# Side-chain chemistry at a minibinder interface with FliT

The helical surface of the flagellar protein FliT from Aneurinibacillus mixes aromatic and aliphatic side chains with polar and charged ones. A binder must cover the hydrophobic patches while accommodating neighbours that would otherwise interact with water. All structures and outcomes described here are computed, not measured.

FliT target sequence: MTEEWTNQKEKLFVEFKKQTLIQLSAVREEDTWRFSQSVAACAQLIAQINQLEVQDLDGYKNTLQQIGQDIVNMRTEISNLLPAWHEKVRRKMLQEQTSRKVKNVYEEEEYIPPIFMDKRK

Starting minibinder, 94 residues: MSEKEKREEELKEIYASFSPKEELEFLQFLIKLSGLLWDMIILAMNDPDGERDEESRSNRSELEELISEELRQLRRRRRRRDDDDDDDDDPFIQ

Predicted starting complex, target first:
């Protein structure tokens, strides 16, 4: 029973590591949908991990240390990449707002239809 | 196709229709959420005996509020876009 529970918790940490790798891939590709899916999967895994009772994990400490180091390494790279991605999306939003205002003025001044343009309706 | 797959496809279409402002807000949410989940997994790995129950409880409460807030915003965004889908969507608008 204790070994079965410990294996289950280790399995969840292994799966969390896999989802973190997917997060890193999504951040590198700036793929918001894939990032959201992997983050949601991590949230579900944490909920499952937290429902398992507190246990003595001394027998699996070395395995968990390696899993933890891999997660730390991937999260460090994710954290290094996120500010640039966030800034790119922020600039895209600002450019969209500016382009709409300039485009609207340009279209009103140059494409006002001639008086004889048909206004049927 | 499972109900889960149908819901995921529906959500994907909603996210694909985000304006640049909505995309920024969603990315900001994901950054906050991923950071919180990071804090929670580190705590779970480093405190297997649960000696820091208050910190764990605080993290769970913060997670629930963050997710609940985003779900409310998502429903508002979808409702605004779906205003064109009501039955009085006038086919005579030219």
């Amino acid at each position: 029973m204790t070994e079965e529970w410990t294996n289950q918790k280790e399995k969840l940490f292994v799966e969390f590591k896999k989802q973190t790798l997917i997060q890193l891939s999504a951040v590198r590709e700036e793929d918001t949908w894939r990032f959201s899916q992997s983050v949601a999967a991590c949230a579900q895994l944490i909920a499952q991990i937290n429902q398992l009772e507190v246990q003595d994990l001394d027998g699996y400490k070395n395995t968990l240390q390696q899993i933890g180091q891999d997660i730390v390494n991937m999260r460090t790279e994710i954290s290094n990449l996120l500010p640039a991605w966030h800034e790119k999306v922020r600039r895209k939003m600002l450019q969209e707002q500016t382009s709409r205002k300039v485009k609207n003025v340009y279209e009103e001044e140059e494409y006002i239809p001639p008086i004889f343009m048909d206004k049927r309706k | 196709m499972s109900e889960k797959e149908k819901r995921e496809e529906e959500l994907k279409e909603i996210y694909a229709s985000f304006s640049p402002k909505e995309e920024l807000e969603f990315l900001q949410f994901l950054i906050k959420l991923s950071g919180l989940l990071w804090d929670m997994i580190i705590l779970a790995m480093n405190d297997p005996d649960g000696e820091r129950d208050e910190e764990s409880r605080s993290n769970r409460s913060e997670l629930e509020e963050l997710i609940s807030e985003e779900l409310r915003q998502l429903r508002r965004r979808r409702r605004r876009r779906d205003d064109d889908d009501d039955d009085d969507d006038d086919p005579f608008i030219q």

Each variant is made from the running best and compared with it. Edited residues belong to the binder, and their contact partners belong to the target.

## The second helix and its neighbours

Gln28→Ser shortens a side chain in the binder's second helix that hydrogen-bonds to target His86. The edit is predicted to be tolerated, without gain, so the starting design stays. Serine makes the same bond, which may explain the tie.

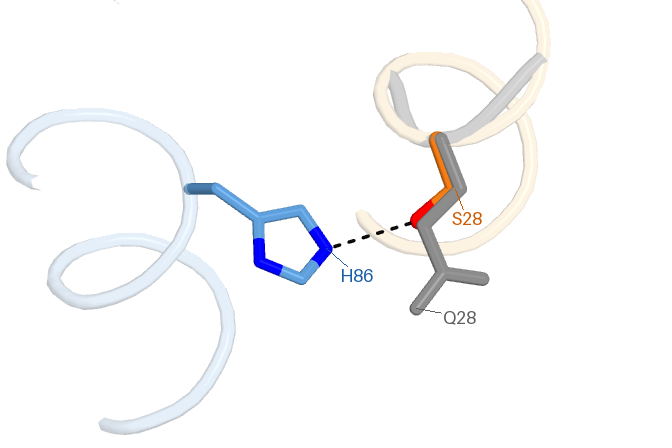
Gln28→Ser beside target His86, with the old side chain gray, the new one orange and the target blue. These views use one predicted model apiece and draw its polar contacts as dashes; the description keeps to bonds found in a majority of the models.

The next variant combines Leu30→His and Trp38→Leu in the second helix with Arg60→Ser in the third. Leu30 rests against target Phe35 and Ser36, Trp38 covers Ile71, Val72 and Arg75, and Arg60 grazes Asn50. This combination scores above the start and becomes the running best. In a shifted pose, His30 meets Phe35 and Val39, Leu38 keeps Val72, and Ser60 hydrogen-bonds to Asn50. Binder Tyr15 also gains hydrogen bonds to Thr32 and Ser36. The new polar contacts may help, but this comparison cannot credit any single edit.

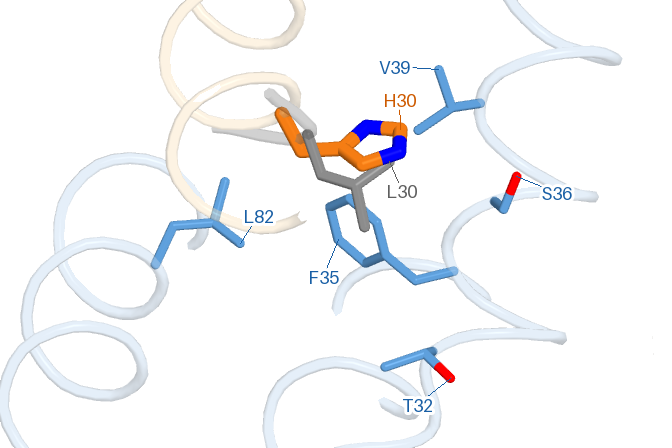
Leu30→His among target Thr32, Phe35, Ser36, Val39 and Leu82.

Phe18→Leu, Leu24→Tyr and Phe92→Val come together. Loop residue Phe18 touches target Thr32, Leu24 lies against His86, Val89, Arg90 and Met93, and Phe92 in the tail has no stable partner. The variant ranks worse and is dropped. Leu18 keeps Thr32 and Val92 remains unengaged, while Tyr24 gains a backbone hydrogen bond with His86 but loses Val89. Tyrosine may fit this patch less well, although its effect is not isolated.

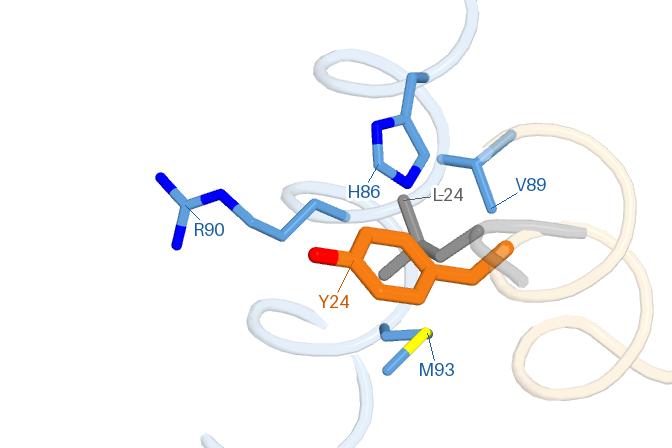
Leu24→Tyr with target His86, Val89, Arg90 and Met93.

Lys21→Glu reverses a charge early in the second helix, where lysine only brushes target Met93. It scores level with the running best and is not kept. Glutamate contacts Met93 more fully, but the tie suggests that charge matters little here.

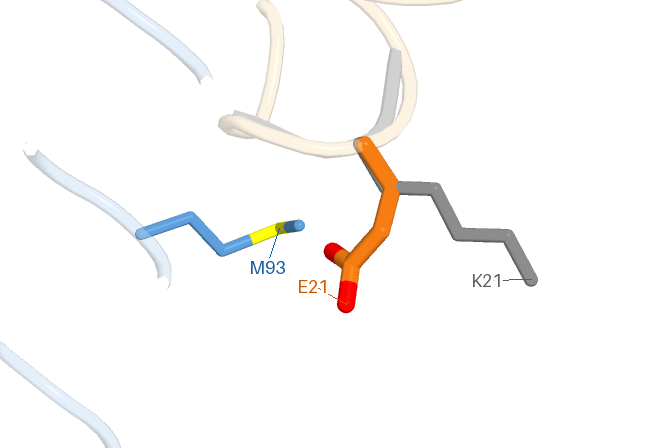
Lys21→Glu next to target Met93.

Ser34→Phe replaces a small mid-helix residue that hydrogen-bonds to target Arg75. The edit is predicted to be severely damaging and is discarded. The ring lies against Arg75 and Ile78, but serine's bond is gone, and binder Ile31, Leu37 and Leu38 lose Pro83, Arg75 and Val72, respectively. The added bulk probably disturbs the neighbouring packing.

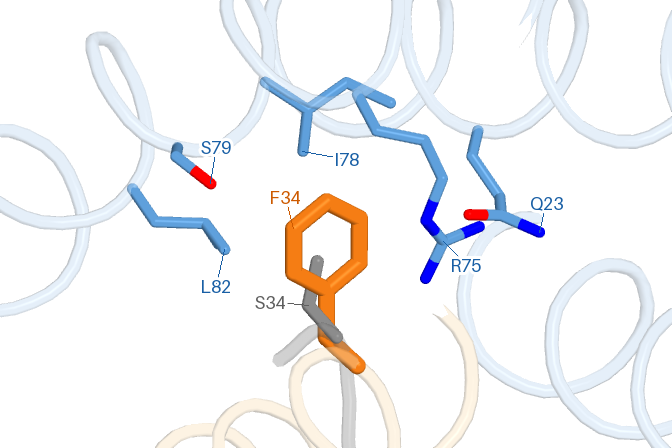
Ser34→Phe among target Gln23, Arg75, Ile78, Ser79 and Leu82.

## The flanking helices and the central face

Tyr15→Phe removes a hydroxyl from the first helix. The tyrosine contacts target Thr32, Trp33 and Ser36, with a hydrogen bond to Ser36 and a backbone hydrogen bond with Thr32. This edit is predicted to be advantageous and joins the running best. Phe15 keeps the packing and the backbone bond, while binder Ile31 gains His86 and Ile67 gains Val39. The ring seems to be what matters, and the hydroxyl's bond may not repay the cost of leaving water.

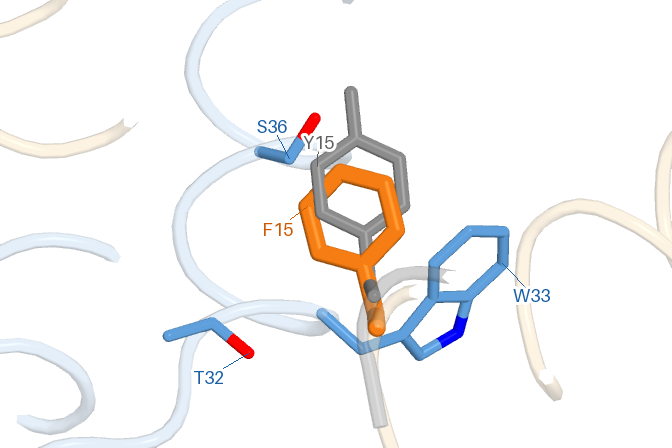
Tyr15→Phe against target Thr32, Trp33 and Ser36.

Leu27→Glu, Ala44→Tyr and Leu63→Val span the second and third helices. Leu27 sits against target Trp85, His86 and Val89, Ala44 lightly contacts Lys9, Phe13, Ile49 and Asn50, and Leu63 meets Ala43. The variant ranks far worse and is set aside. It cannot be placed reliably on FliT, so contacts offer no explanation, though a charge in Leu27's largely hydrophobic site is a plausible cost.

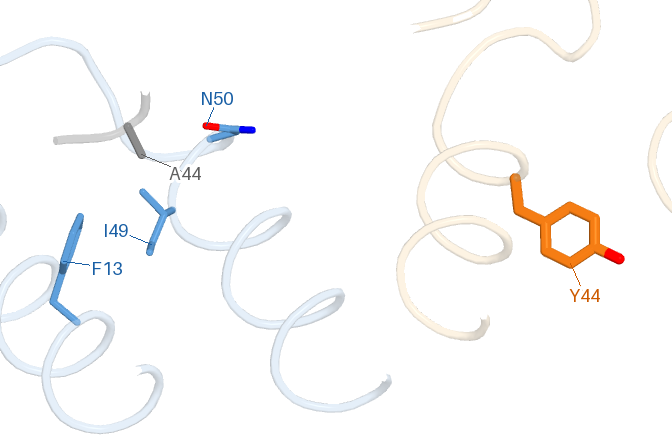
Ala44→Tyr near target Phe13, Ile49 and Asn50, with the variant laid onto the earlier pose.

Ser34→Phe is next combined with Asn46→Ser and Ile67→Phe. Ser34 bonds to target Arg75, Asn46 has no lasting contact, and Ile67 touches Val39 and Ala40. The result scores far below the running best, which stands. The pose shifts: Phe34 lies among Phe35, Val39, Arg75, Ile78 and Leu82, Phe67 reaches Ile71 and Val72, and Ser46 stays free. Binder Phe15 loses its backbone bond with Thr32, suggesting that the larger side chains displace the binder.

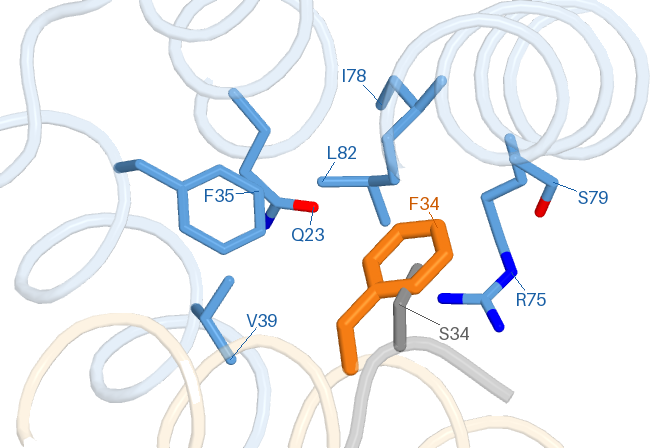
Ser34→Phe with target Gln23, Phe35, Val39, Arg75, Ile78, Ser79 and Leu82.

Glu8→Gln neutralizes a first-helix residue lying against target Trp33. The ranking hardly moves, and the edit is not adopted. Gln8 only skims Trp33 and Gln37, and new contacts from binder Ser56 and Arg57 to Asn50 may offset the looser fit.

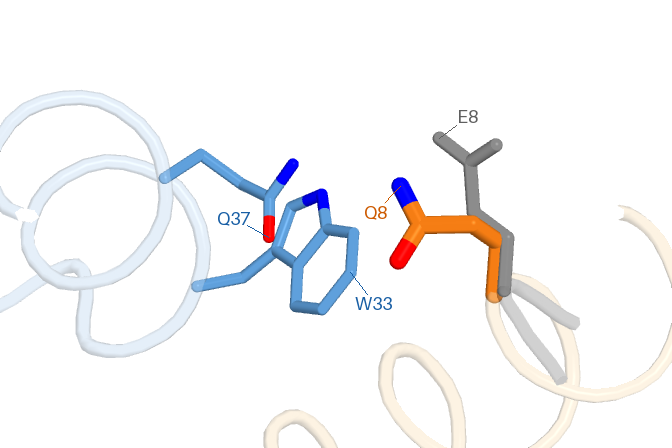
Glu8→Gln beside target Trp33 and Gln37.

Phe15→Glu, Pro20→Ala and Ile31→Val alter the ring over target Thr32, Trp33 and Ser36, the proline against Lys92 and Met93, and the isoleucine against Leu82 and His86. Together they are predicted to be highly damaging, and none is retained. No dependable pose emerges. Swapping a ring for a carboxylate while trimming the other side chains probably removes too much hydrophobic surface.

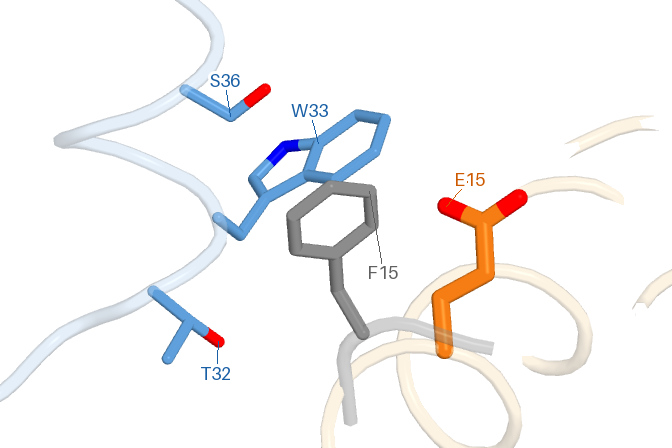
Phe15→Glu with target Thr32, Trp33 and Ser36.

His30→Leu restores the starting residue where histidine contacts target Phe35 and Val39. The reversion ranks far worse, so histidine stays. Leucine touches both partners and Ser36, yet binder Phe15 loses its backbone bond with Thr32, and binder Phe18 also leaves Thr32. This single edit shows that His30 matters in the running best, perhaps by favoring a pose that seats the first helix and adjoining loop.

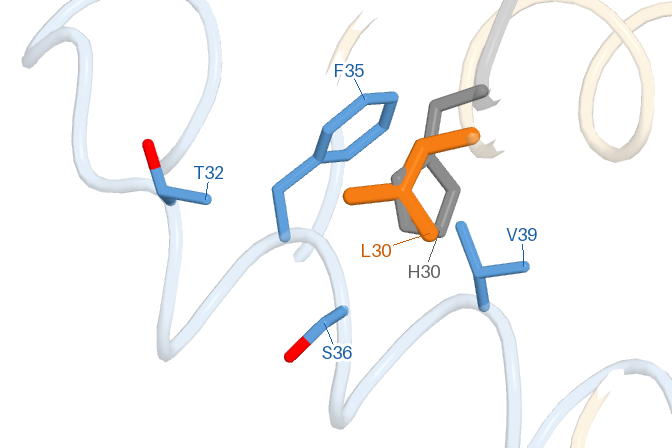
His30→Leu among target Thr32, Phe35, Ser36 and Val39.

Ser34→Phe is then made alone in the Phe15 background, again replacing the hydroxyl bonded to target Arg75. It scores far below the running best and is rejected. Phe34 makes a backbone hydrogen bond with Arg75 and also touches Ile78, Ser79 and Leu82, but binder Phe15 loses its bond with Thr32 and binder Leu37 loses Arg75. Extra local contact apparently comes at the expense of the wider fit.

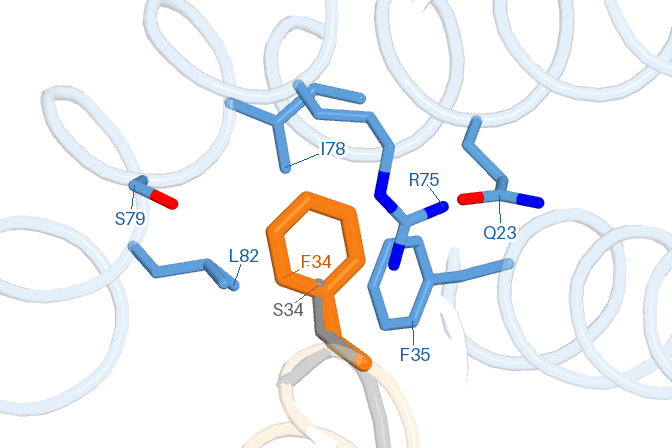
Ser34→Phe beside target Gln23, Phe35, Arg75, Ile78, Ser79 and Leu82.

Phe15→Gln, Leu38→Ile and Ser60→Met involve three helices. Phe15 covers target Thr32, Trp33 and Ser36, Leu38 meets Val72, and Ser60 touches Ala47 and bonds to Asn50. Ranking far worse, this variant is not carried forward. The binder shifts, with Gln15 keeping only Trp33, Ile38 moving to Phe16 and Arg75, and Met60 scarcely reaching Asn50. Loss of the ring and of serine's bond could both contribute.

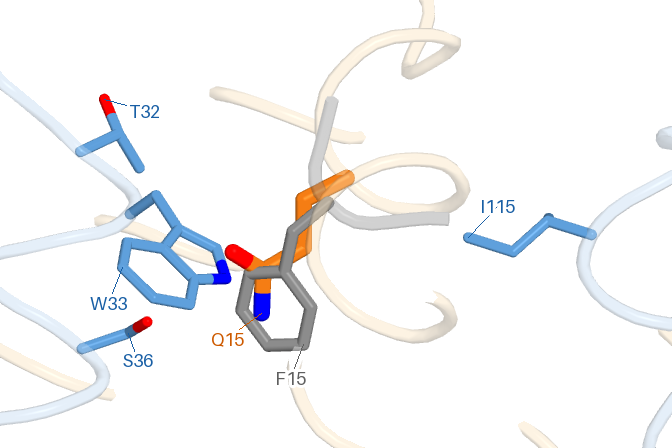
Phe15→Gln with target Thr32, Trp33, Ser36 and Ile115.

## The patch around target Trp85 and the binder loops

Phe18→Leu, Glu23→Ser and Phe26→Tyr cluster near the start of the second helix. Phe18 touches target Thr32, and Phe26 contacts Thr32, Phe35 and Trp85. Glu23 hydrogen-bonds to Trp85 and touches Val89, close to the like-charged target Glu30. The set is predicted to be strongly damaging and is dropped. Its placement is too uncertain to interpret, but losing the Trp85 bond and altering the aromatic packing may outweigh any relief of repulsion.

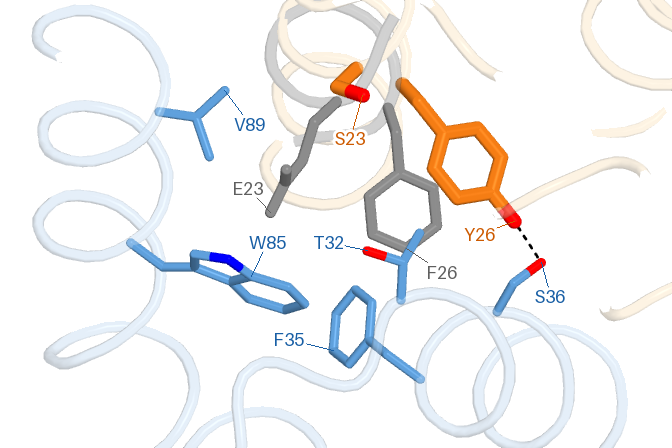
Phe26→Tyr and Glu23→Ser with target Thr32, Phe35, Ser36, Trp85 and Val89.

Glu23→Gln, Leu27→Ile and Leu63→Arg change that same glutamate, the leucine against target Trp85, His86 and Val89, and the leucine against Ala43. This variant scores far below the running best, which is unchanged. The model gives no trustworthy arrangement. Possible causes include β-branching within a helix and a bulky charge facing Ala43.

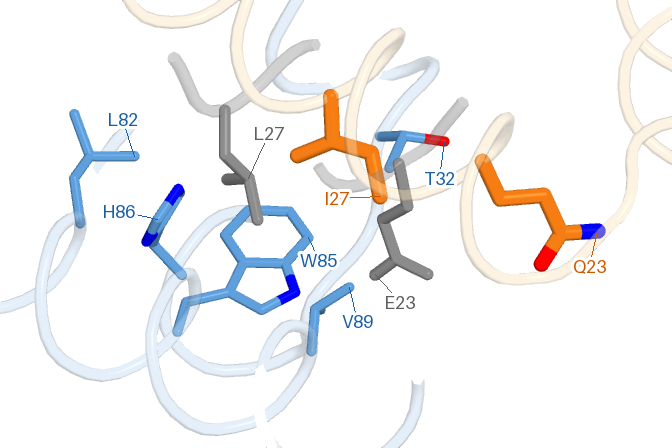
Leu27→Ile and Glu23→Gln laid onto the earlier pose, near target Thr32, Leu82, Trp85, His86 and Val89.

Arg52→Ser shortens a loop residue that touches target Asn50 and approaches the positively charged Lys9. The edit is predicted to be tolerated but brings no gain, so arginine remains. Serine has no persistent partner, and the lost packing may balance the reduced repulsion.

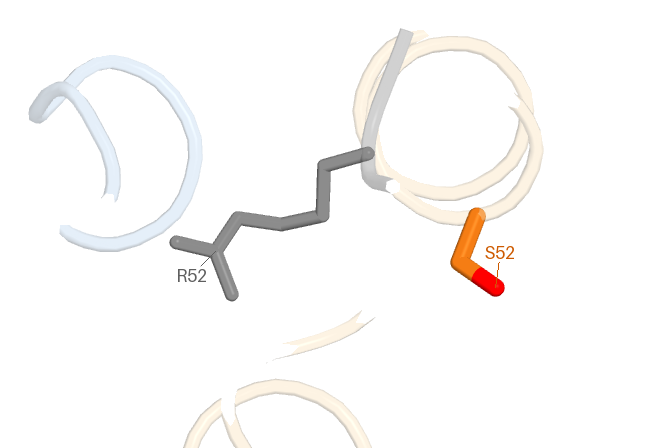
Arg52→Ser with the old binder laid onto the new pose and no target residue close enough to draw.

## The whole interface

The overall best design carries Tyr15→Phe, Leu30→His, Trp38→Leu and Arg60→Ser. It ranks far better than the start, and its interface is predicted with confidence.

Final sequence: MSEKEKREEELKEIFASFSPKEELEFLQFHIKLSGLLLDMIILAMNDPDGERDEESRSNSSELEELISEELRQLRRRRRRRDDDDDDDDDPFIQ

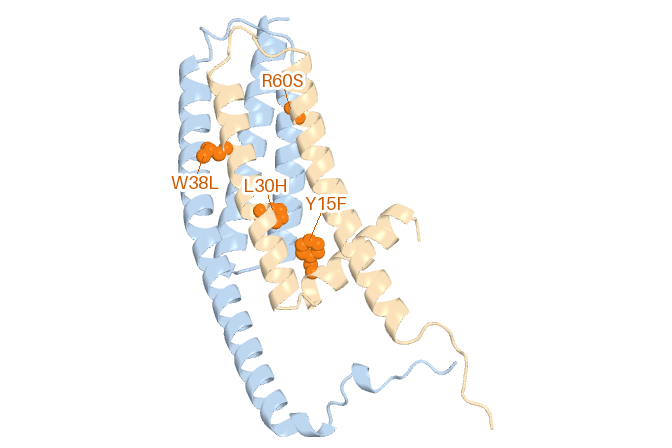
The final complex, with the target pale blue, the binder pale orange and side chains that differ from the start as orange spheres.

The predictions favor a binder whose second helix lays hydrophobic side chains along FliT. Binder Leu24, Phe26, Leu27 and Ile31 cover the region around target Trp85 and His86, while binder Ile41 and Met45 reach target Phe13. Single edits give the firmest preferences: phenylalanine at binder position 15 against Thr32 and Trp33, histidine over leucine at 30 against Phe35 and Val39, and a small hydrogen-bonding serine over phenylalanine at 34 beside Arg75. Binder Leu38 and Ser60 are supported only as part of a group, and positions 8, 21, 28 and 52 tolerate the polar replacements tried.

The clearest things to avoid are a bulky ring at 34 and a return to leucine at 30, even though both add local contacts. Combined edits also caution, less directly, against charges at 15, 27 or 63 and against replacing binder Glu23 together with its hydrophobic neighbours.